The target is an IrrE N-terminal-like domain-containing protein from Eubacteriales, and the sequence used here may represent just one of its domains: MSNIKSIVHELLKKYNTNSPYQLCELLDIEVFKCELGTIKGYYHHAYRIKQIYLNSNLSRREEKLVLAHELGHAIMHPNSNTPFFKANTFTSIDKLEKQANTFAMHCLISDNDLYECSNYTVSQLSILFGYDEELISLRLS

The site is a surface of β-strands and adjoining loops, with a mixture of aromatic, aliphatic and polar side chains. The starting design is a 63-residue helical minibinder: SIVEDIFAKVKIKSEGKSNEEAKSIAINELSKAIKKNPDLSEEEKVEVIAEHGLTLIEFIAAR

Backbone model:
């Protein structure tokens, strides 16, 4: 958690942006939109090419969240080529997914955003930012 | 083969298009072809898309 906050802070500062779309562009991460059935997004790294696939059926808000989540994998789990395809690896899928969600929340909700909402409950922040309370709690912890 | 058919369609549809437009066309044609396969789980389909997507990226760069 604290390590992930530092990773995100340094990344956003280095590139002077909090847009996951701009960060992918600046980091040479290919982003594709196509129909993926029920899969929301997917990070893949092979032959020095990092790719993120986004389901074309996502809402704009959900797409931004999914992209920030997959960017978290690209930054923190760059050599985990297909955690989704390799569910039987030595690394717990739930742990990597929680880390990627934590990354996404720090990327999409800045400390300044929270300072401006100092009196808001978790439920109110969930409504304001449009993310589930479980995700908001990851940002606050 | 299905991959050769995909490349042929992409070559035609991407003629005169930017590399970014051509990549989008290529990934969408691949996704359409893979979606039709009843023997693949959704997870397997994504893996196949990603594996062939690397080849299509190289194809677009060389077109």
């Amino acid at each position: 958690m604290s390590n992930i906050k530092s990773i995100v802070h340094e990344l956003l500062k280095k590139y002077n942006t909090n847009s996951p779309y701009q960060l992918c562009e600046l980091l040479d991460i290919e982003v594709f939109k196509c129909e993926l059935g029920t899969i929301k997004g997917y990070y893949h790294h092979a032959y020095r090419i990092k790719q993120i696939y986004l389901n074309s059926n996502l809402s704009r808000r959900e797409e931004k969240l999914v992209l920030a989540h997959e960017l978290g994998h690209a930054i923190m789990h760059p050599n985990s080529n297909t955690p989704f395809f390799k569910a039987n690896t030595f690394t717990s899928i739930d742990k990597l997914e929680k880390q990627a969600n934590t990354f996404a929340m720090h990327c999409l909700i800045s400390d300044n955003d929270l300072y401006e909402c100092s009196n808001y409950t978790v439920s109110q922040l969930s409504i304001l930012f449009g993310y589930d309370e479980e995700l908001i709690s990851l940002r606050l912890s | 083969s299905i991959v050769e058919d995909i490349f042929a369609k992409v070559k035609i549809k991407s003629e005169g298009k930017s590399n970014e437009e051509a990549k989008s066309i290529a990934i969408n044609e691949l996704s359409k072809a893979i979606k039709k396969n009843p023997d693949l789980s959704e997870e397997e389909k994504v893996e196949v898309i990603a594996e062939h997507g690397l080849t299509l990226i190289e194809f677009i760069a060389a077109r």

All structures and binding effects described here are computed, and none has been tested by experiment. Each step modifies the best design so far, called the template.

The first step, E42T, replaces a glutamate in binder helix 3. Its contacts are unknown, because the starting design cannot be placed reliably on the target. Predicted binding is reduced. The variant also lacks a defined position, so no contacts explain the loss, and the starting design remains the template.

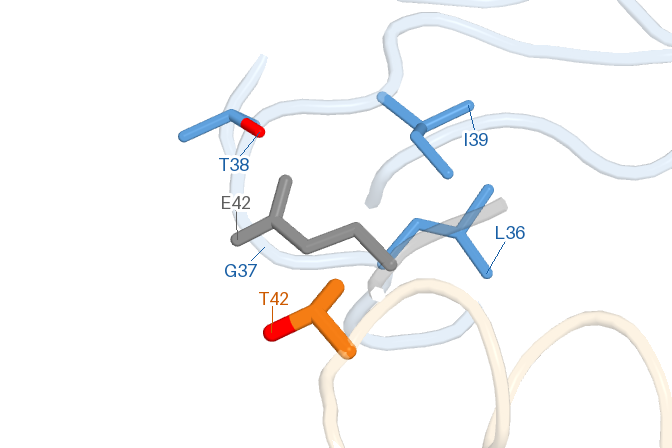
E42T, with the old side chain in gray, the new one in orange, and target Leu36, Gly37, Thr38 and Ile39 in blue. The close-ups each come from a single predicted structure, whose polar contacts are dashed; some don't hold up in repeat predictions, and the text doesn't count them.

The next step combines S24Q in helix 2 with E43L in helix 3, neither site having known contacts. The result is a large predicted gain. The binder now docks in a definite orientation: Gln24 lies against target Phe32 and hydrogen-bonds to the Lys33 backbone, while Leu43 meets target Ile39 and Pro83. Longer reach at one position and a nonpolar surface at the other may both contribute. Both substitutions enter the template.

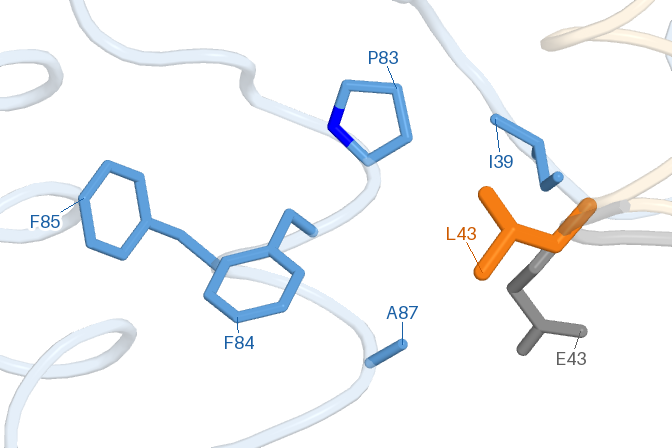
E43L beside target Ile39, Pro83 and Phe84.

A50E alters a helix 3 alanine that nestles among target Tyr42, His44 and Tyr53, its backbone hydrogen-bonded to target Gln51. This substitution is predicted to be strongly deleterious. Reliable docking disappears, probably because a larger, charged side chain fits poorly among the rings.

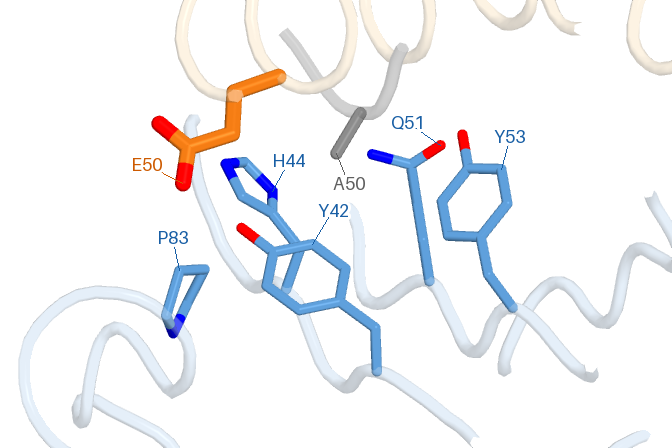
A50E overlaid on the template complex, with target Tyr42, His44, Gln51 and Tyr53.

E42Y and I57Y are made together. Binder Glu42 touches target Gly37 and hydrogen-bonds to Thr38, while Ile57 rests on target Glu30, Phe32 and Gln51. Predicted binding is greatly reduced, and no dependable complex emerges. Either bulky tyrosine could be crowding the interface.

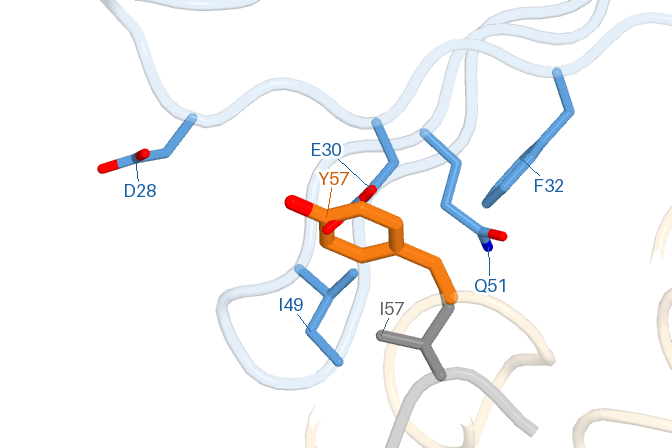
I57Y overlaid on the template complex, with target Glu30, Phe32, Ile49 and Gln51.

E42D shortens that same glutamate, the partner of target Thr38, by one methylene group. Predicted binding is improved. Asp42 keeps the hydrogen bonds to both the backbone and side chain of Thr38, and binder Val46 gains contact with target Tyr53. The shorter side chain may hold the loop with less loss of flexibility. Asp42 is carried forward.

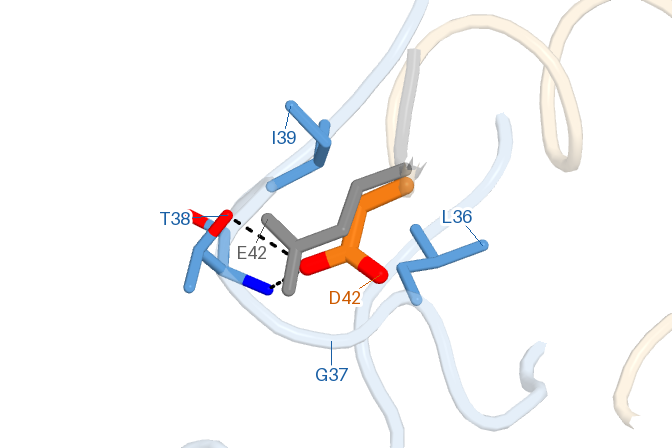
E42D beside target Gly37, Thr38 and Ile39.

L43E with A50S changes the leucine touching target Ile39 and Pro83 and the alanine among the target's rings. A large predicted loss follows. Glu43 forms a salt bridge with target Lys86, but Ser50 lacks the backbone hydrogen bond to target Gln51, and binder Leu54 leaves target His44. Helix 3 seems to sit less well, though either substitution could be responsible.

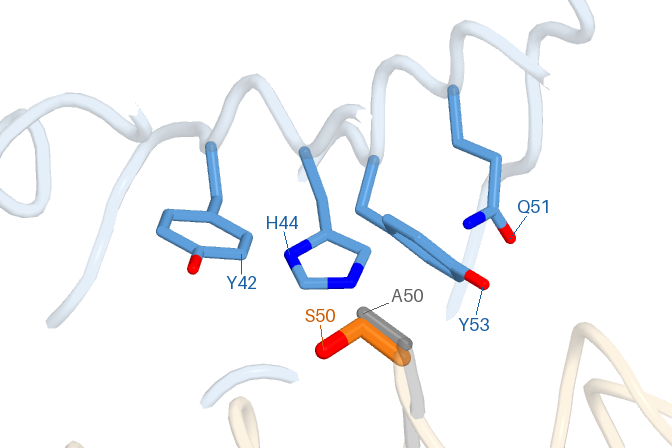
A50S among target Tyr42, His44, Gln51 and Tyr53.

In helix 2, K23W is paired with I27Q. Lys23 lies on target Phe32 and forms a salt bridge with Glu30, while Ile27 covers target Phe32, Cys34 and Tyr53. The pair is predicted to impair binding severely. The binder no longer has a clear placement, which may reflect the missing charge pair, a polar amide on a nonpolar patch, or both.

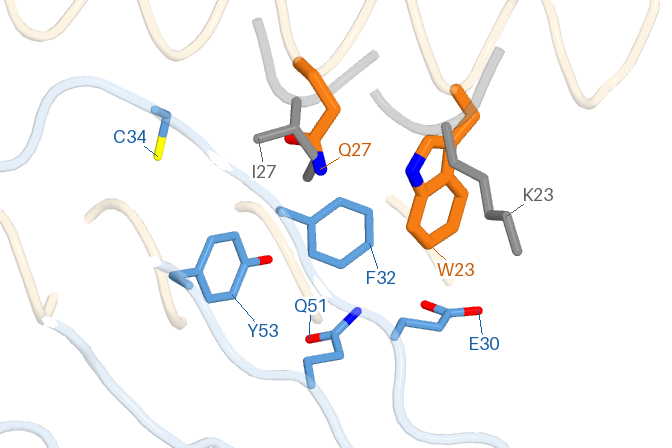
K23W and I27Q facing target Glu30, Phe32, Cys34 and Tyr53.

G53P replaces a binder glycine that only grazes target Gln51 and Tyr53. Predicted binding is sharply reduced, and the docking becomes uncertain. Proline lacks the amide hydrogen needed for helical hydrogen bonding, so it probably distorts helix 3.

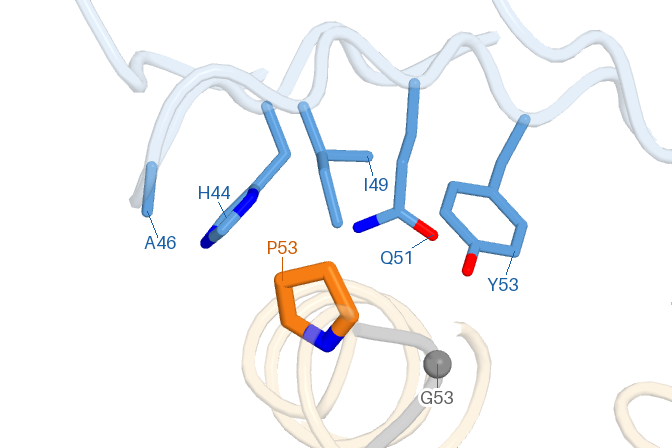
G53P overlaid on the template complex, with target His44, Gln51 and Tyr53.

S31A removes the hydroxyl from a helix 2 serine resting against target Cys34. The substitution is predicted to be neutral. Alanine preserves that contact, which apparently suffices even though some packing is lost elsewhere. The template keeps Ser31.

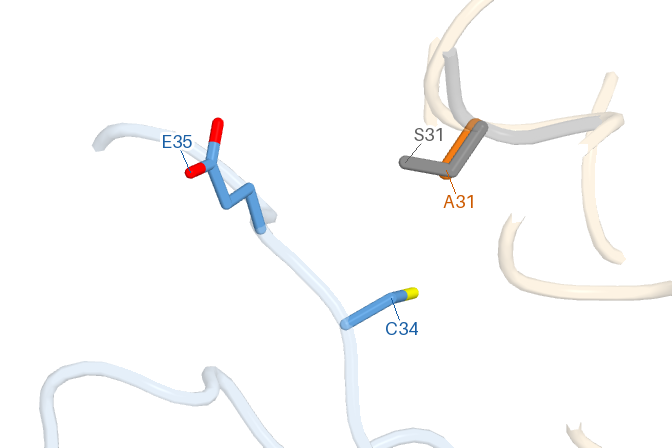
S31A next to target Cys34 and Glu35.

L43R and A50E place charges where the binder meets target Ile39 and Pro83 and the aromatic cluster, respectively. Predicted binding is reduced. The binder shifts: Arg43 finds no lasting partner, Glu50 retains only target Tyr42, and binder Lys23 and Gln24 lose contacts. The movement may be a way of accommodating the oversized glutamate, although the two effects cannot be separated.

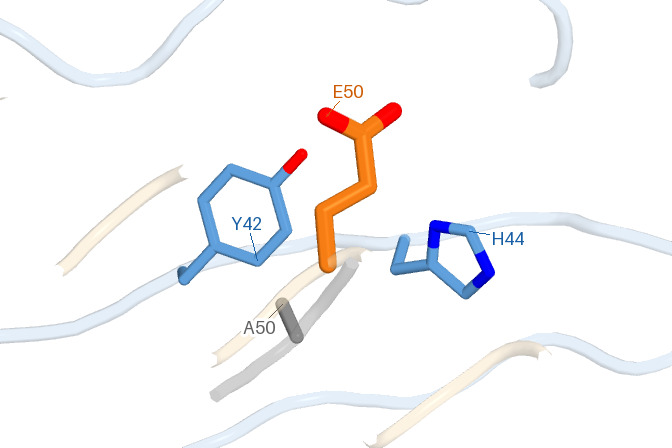
A50E near target Tyr42 and His44, with the template binder superimposed on the variant complex.

Q24S restores the original serine in place of the glutamine that engages target Phe32 and the Lys33 backbone. The reversion is predicted to impair binding. Ser24 makes no persistent contact, presumably because it is too short. This single substitution shows that Gln24 contributes in its own right, and it stays.

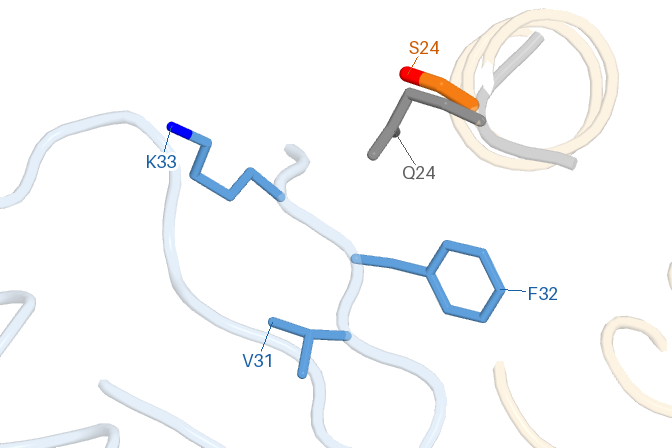
Q24S alongside target Val31, Phe32 and Lys33.

K23M with D42F exchanges the partners of target Glu30 and Thr38 for nonpolar residues. The predicted loss is large, and the binder has no settled orientation. Neither new side chain can form a salt bridge or reproduce the hydrogen bonds, so either could account for the result.

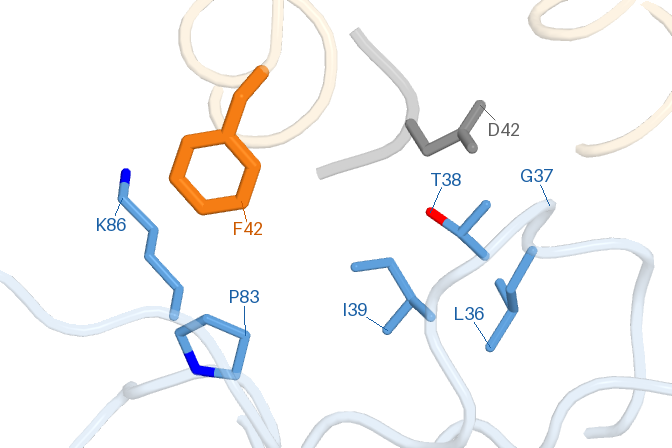
D42F overlaid on the template complex, with target Gly37, Thr38 and Ile39.

V46F enlarges a helix 3 valine seated among target Leu36, Tyr42 and Tyr53. It is predicted to be highly deleterious. No well-defined complex remains, suggesting that this space is too small for a phenyl ring.

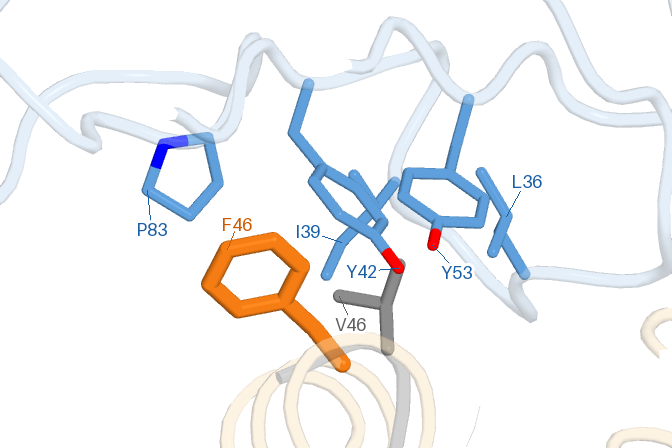
V46F among target Leu36, Ile39, Tyr42 and Tyr53.

The following step joins N28V, at a helix 2 position that brushes target Lys33, with A50M, which faces the aromatic cluster. Predicted binding is much reduced. Val28 remains peripheral, whereas Met50 loses both the contact with target Tyr53 and the backbone hydrogen bond to Gln51. Crowding at binder position 50 is the likelier cause, though it is not isolated here.

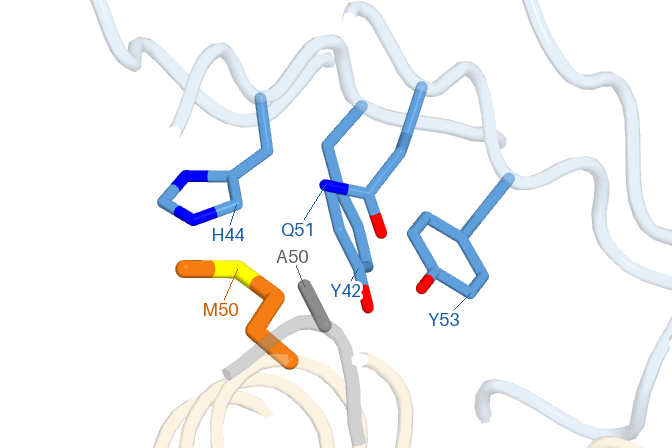
A50M among target Tyr42, His44, Gln51 and Tyr53.

K35M replaces a helix 2 lysine that forms a salt bridge with target Glu35. The substitution is predicted to be beneficial. Met35 lies against target Glu35 and Leu36, and binder Ser31 gains a hydrogen bond to the Glu35 backbone. Binder Asp42 and Val46 take over from Leu43 in touching target Ile39, while some strand contacts lapse. Closer packing around the loop plausibly outweighs the lost salt bridge, and Met35 joins the template.

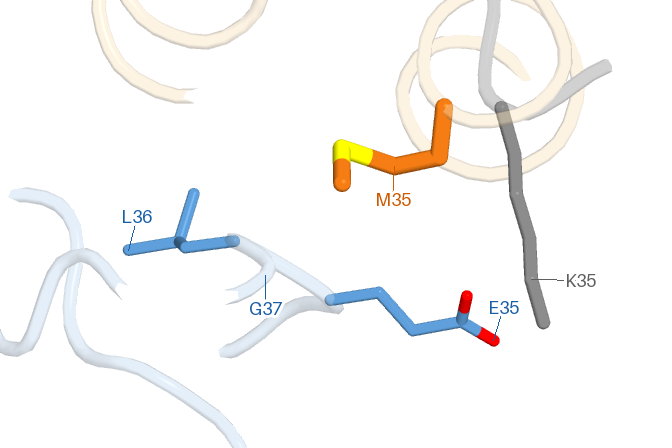
K35M beside target Glu35, Leu36 and Gly37.

S31A is now tried in this template, where the serine both touches target Cys34 and hydrogen-bonds to the Glu35 backbone. Predicted binding is essentially unchanged. Ala31 keeps only the Cys34 contact, implying that the hydrogen bond adds little, perhaps because water can serve equally well. Ser31 is retained.

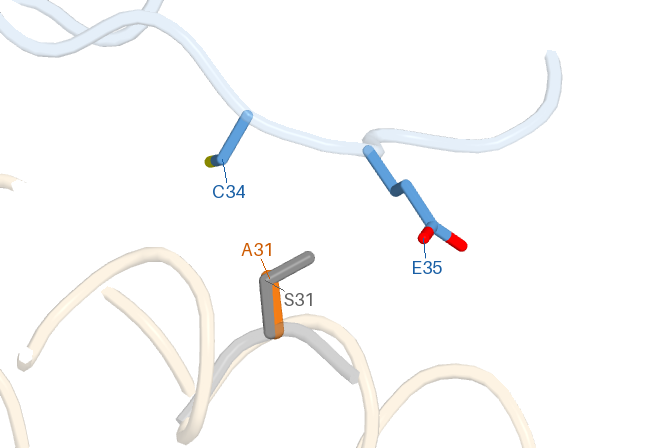
S31A with target Cys34 and Glu35.

E47G and E51S remove two helix 3 glutamates, the first leaning on target Tyr42 and the second skimming His44. Together they give a predicted loss. Gly47 scarcely reaches Tyr42, Ser51 has no stable contact, and the backbone hydrogen bond from binder Ala50 to target Gln51 disappears. Lost packing and glycine's low helix propensity are both possible causes, and neither substitution is kept.

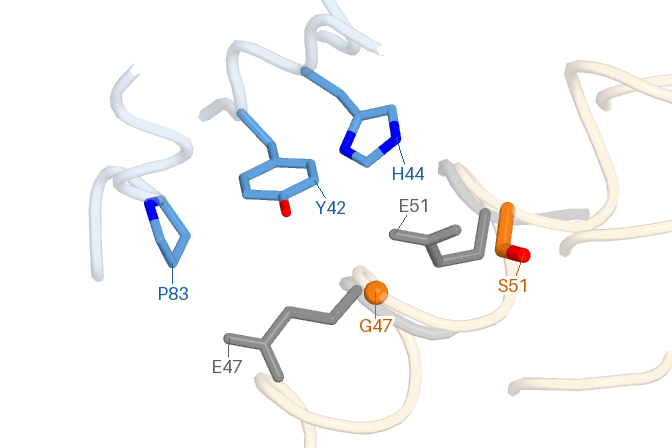
E47G and E51S near target Tyr42, His44 and Pro83.

The best design carries S24Q, K35M, E42D and E43L, and its predicted binding is greatly improved over that of the starting design: SIVEDIFAKVKIKSEGKSNEEAKQIAINELSKAIMKNPDLSDLEKVEVIAEHGLTLIEFIAAR

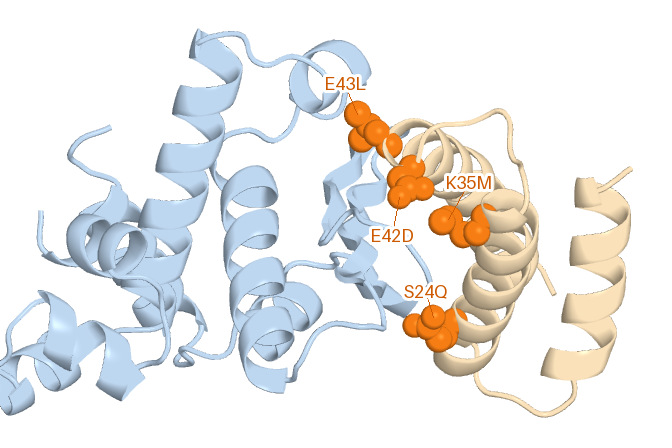
The final complex, with the target in pale blue, the binder in pale orange, and side chains that differ from the start as orange spheres.

The predictions favor a binder that lays two helices across the target's strands and the loop from Glu35 to Ile39. On helix 2, they favor a positive Lys23 opposite target Glu30, a Gln24 long enough to reach the target backbone, and nonpolar Ile27 and Met35 against the strands and loop, respectively. Binder position 31 accepts serine or alanine.

On helix 3, they favor a short, hydrogen-bonding Asp42 at target Thr38, a compact Val46, and a very small Ala50 among target Tyr42, His44 and Tyr53. Binder Glu47, Ile49, Leu54 and Ile57 extend the packing. Support for binder Lys23, Ile27, Leu43, Glu47 and Ile57 comes only from paired substitutions and is less certain. The changes to avoid are added bulk at binder positions 46 and 50, aromatic replacements for Asp42, and residues likely to disrupt helix 3.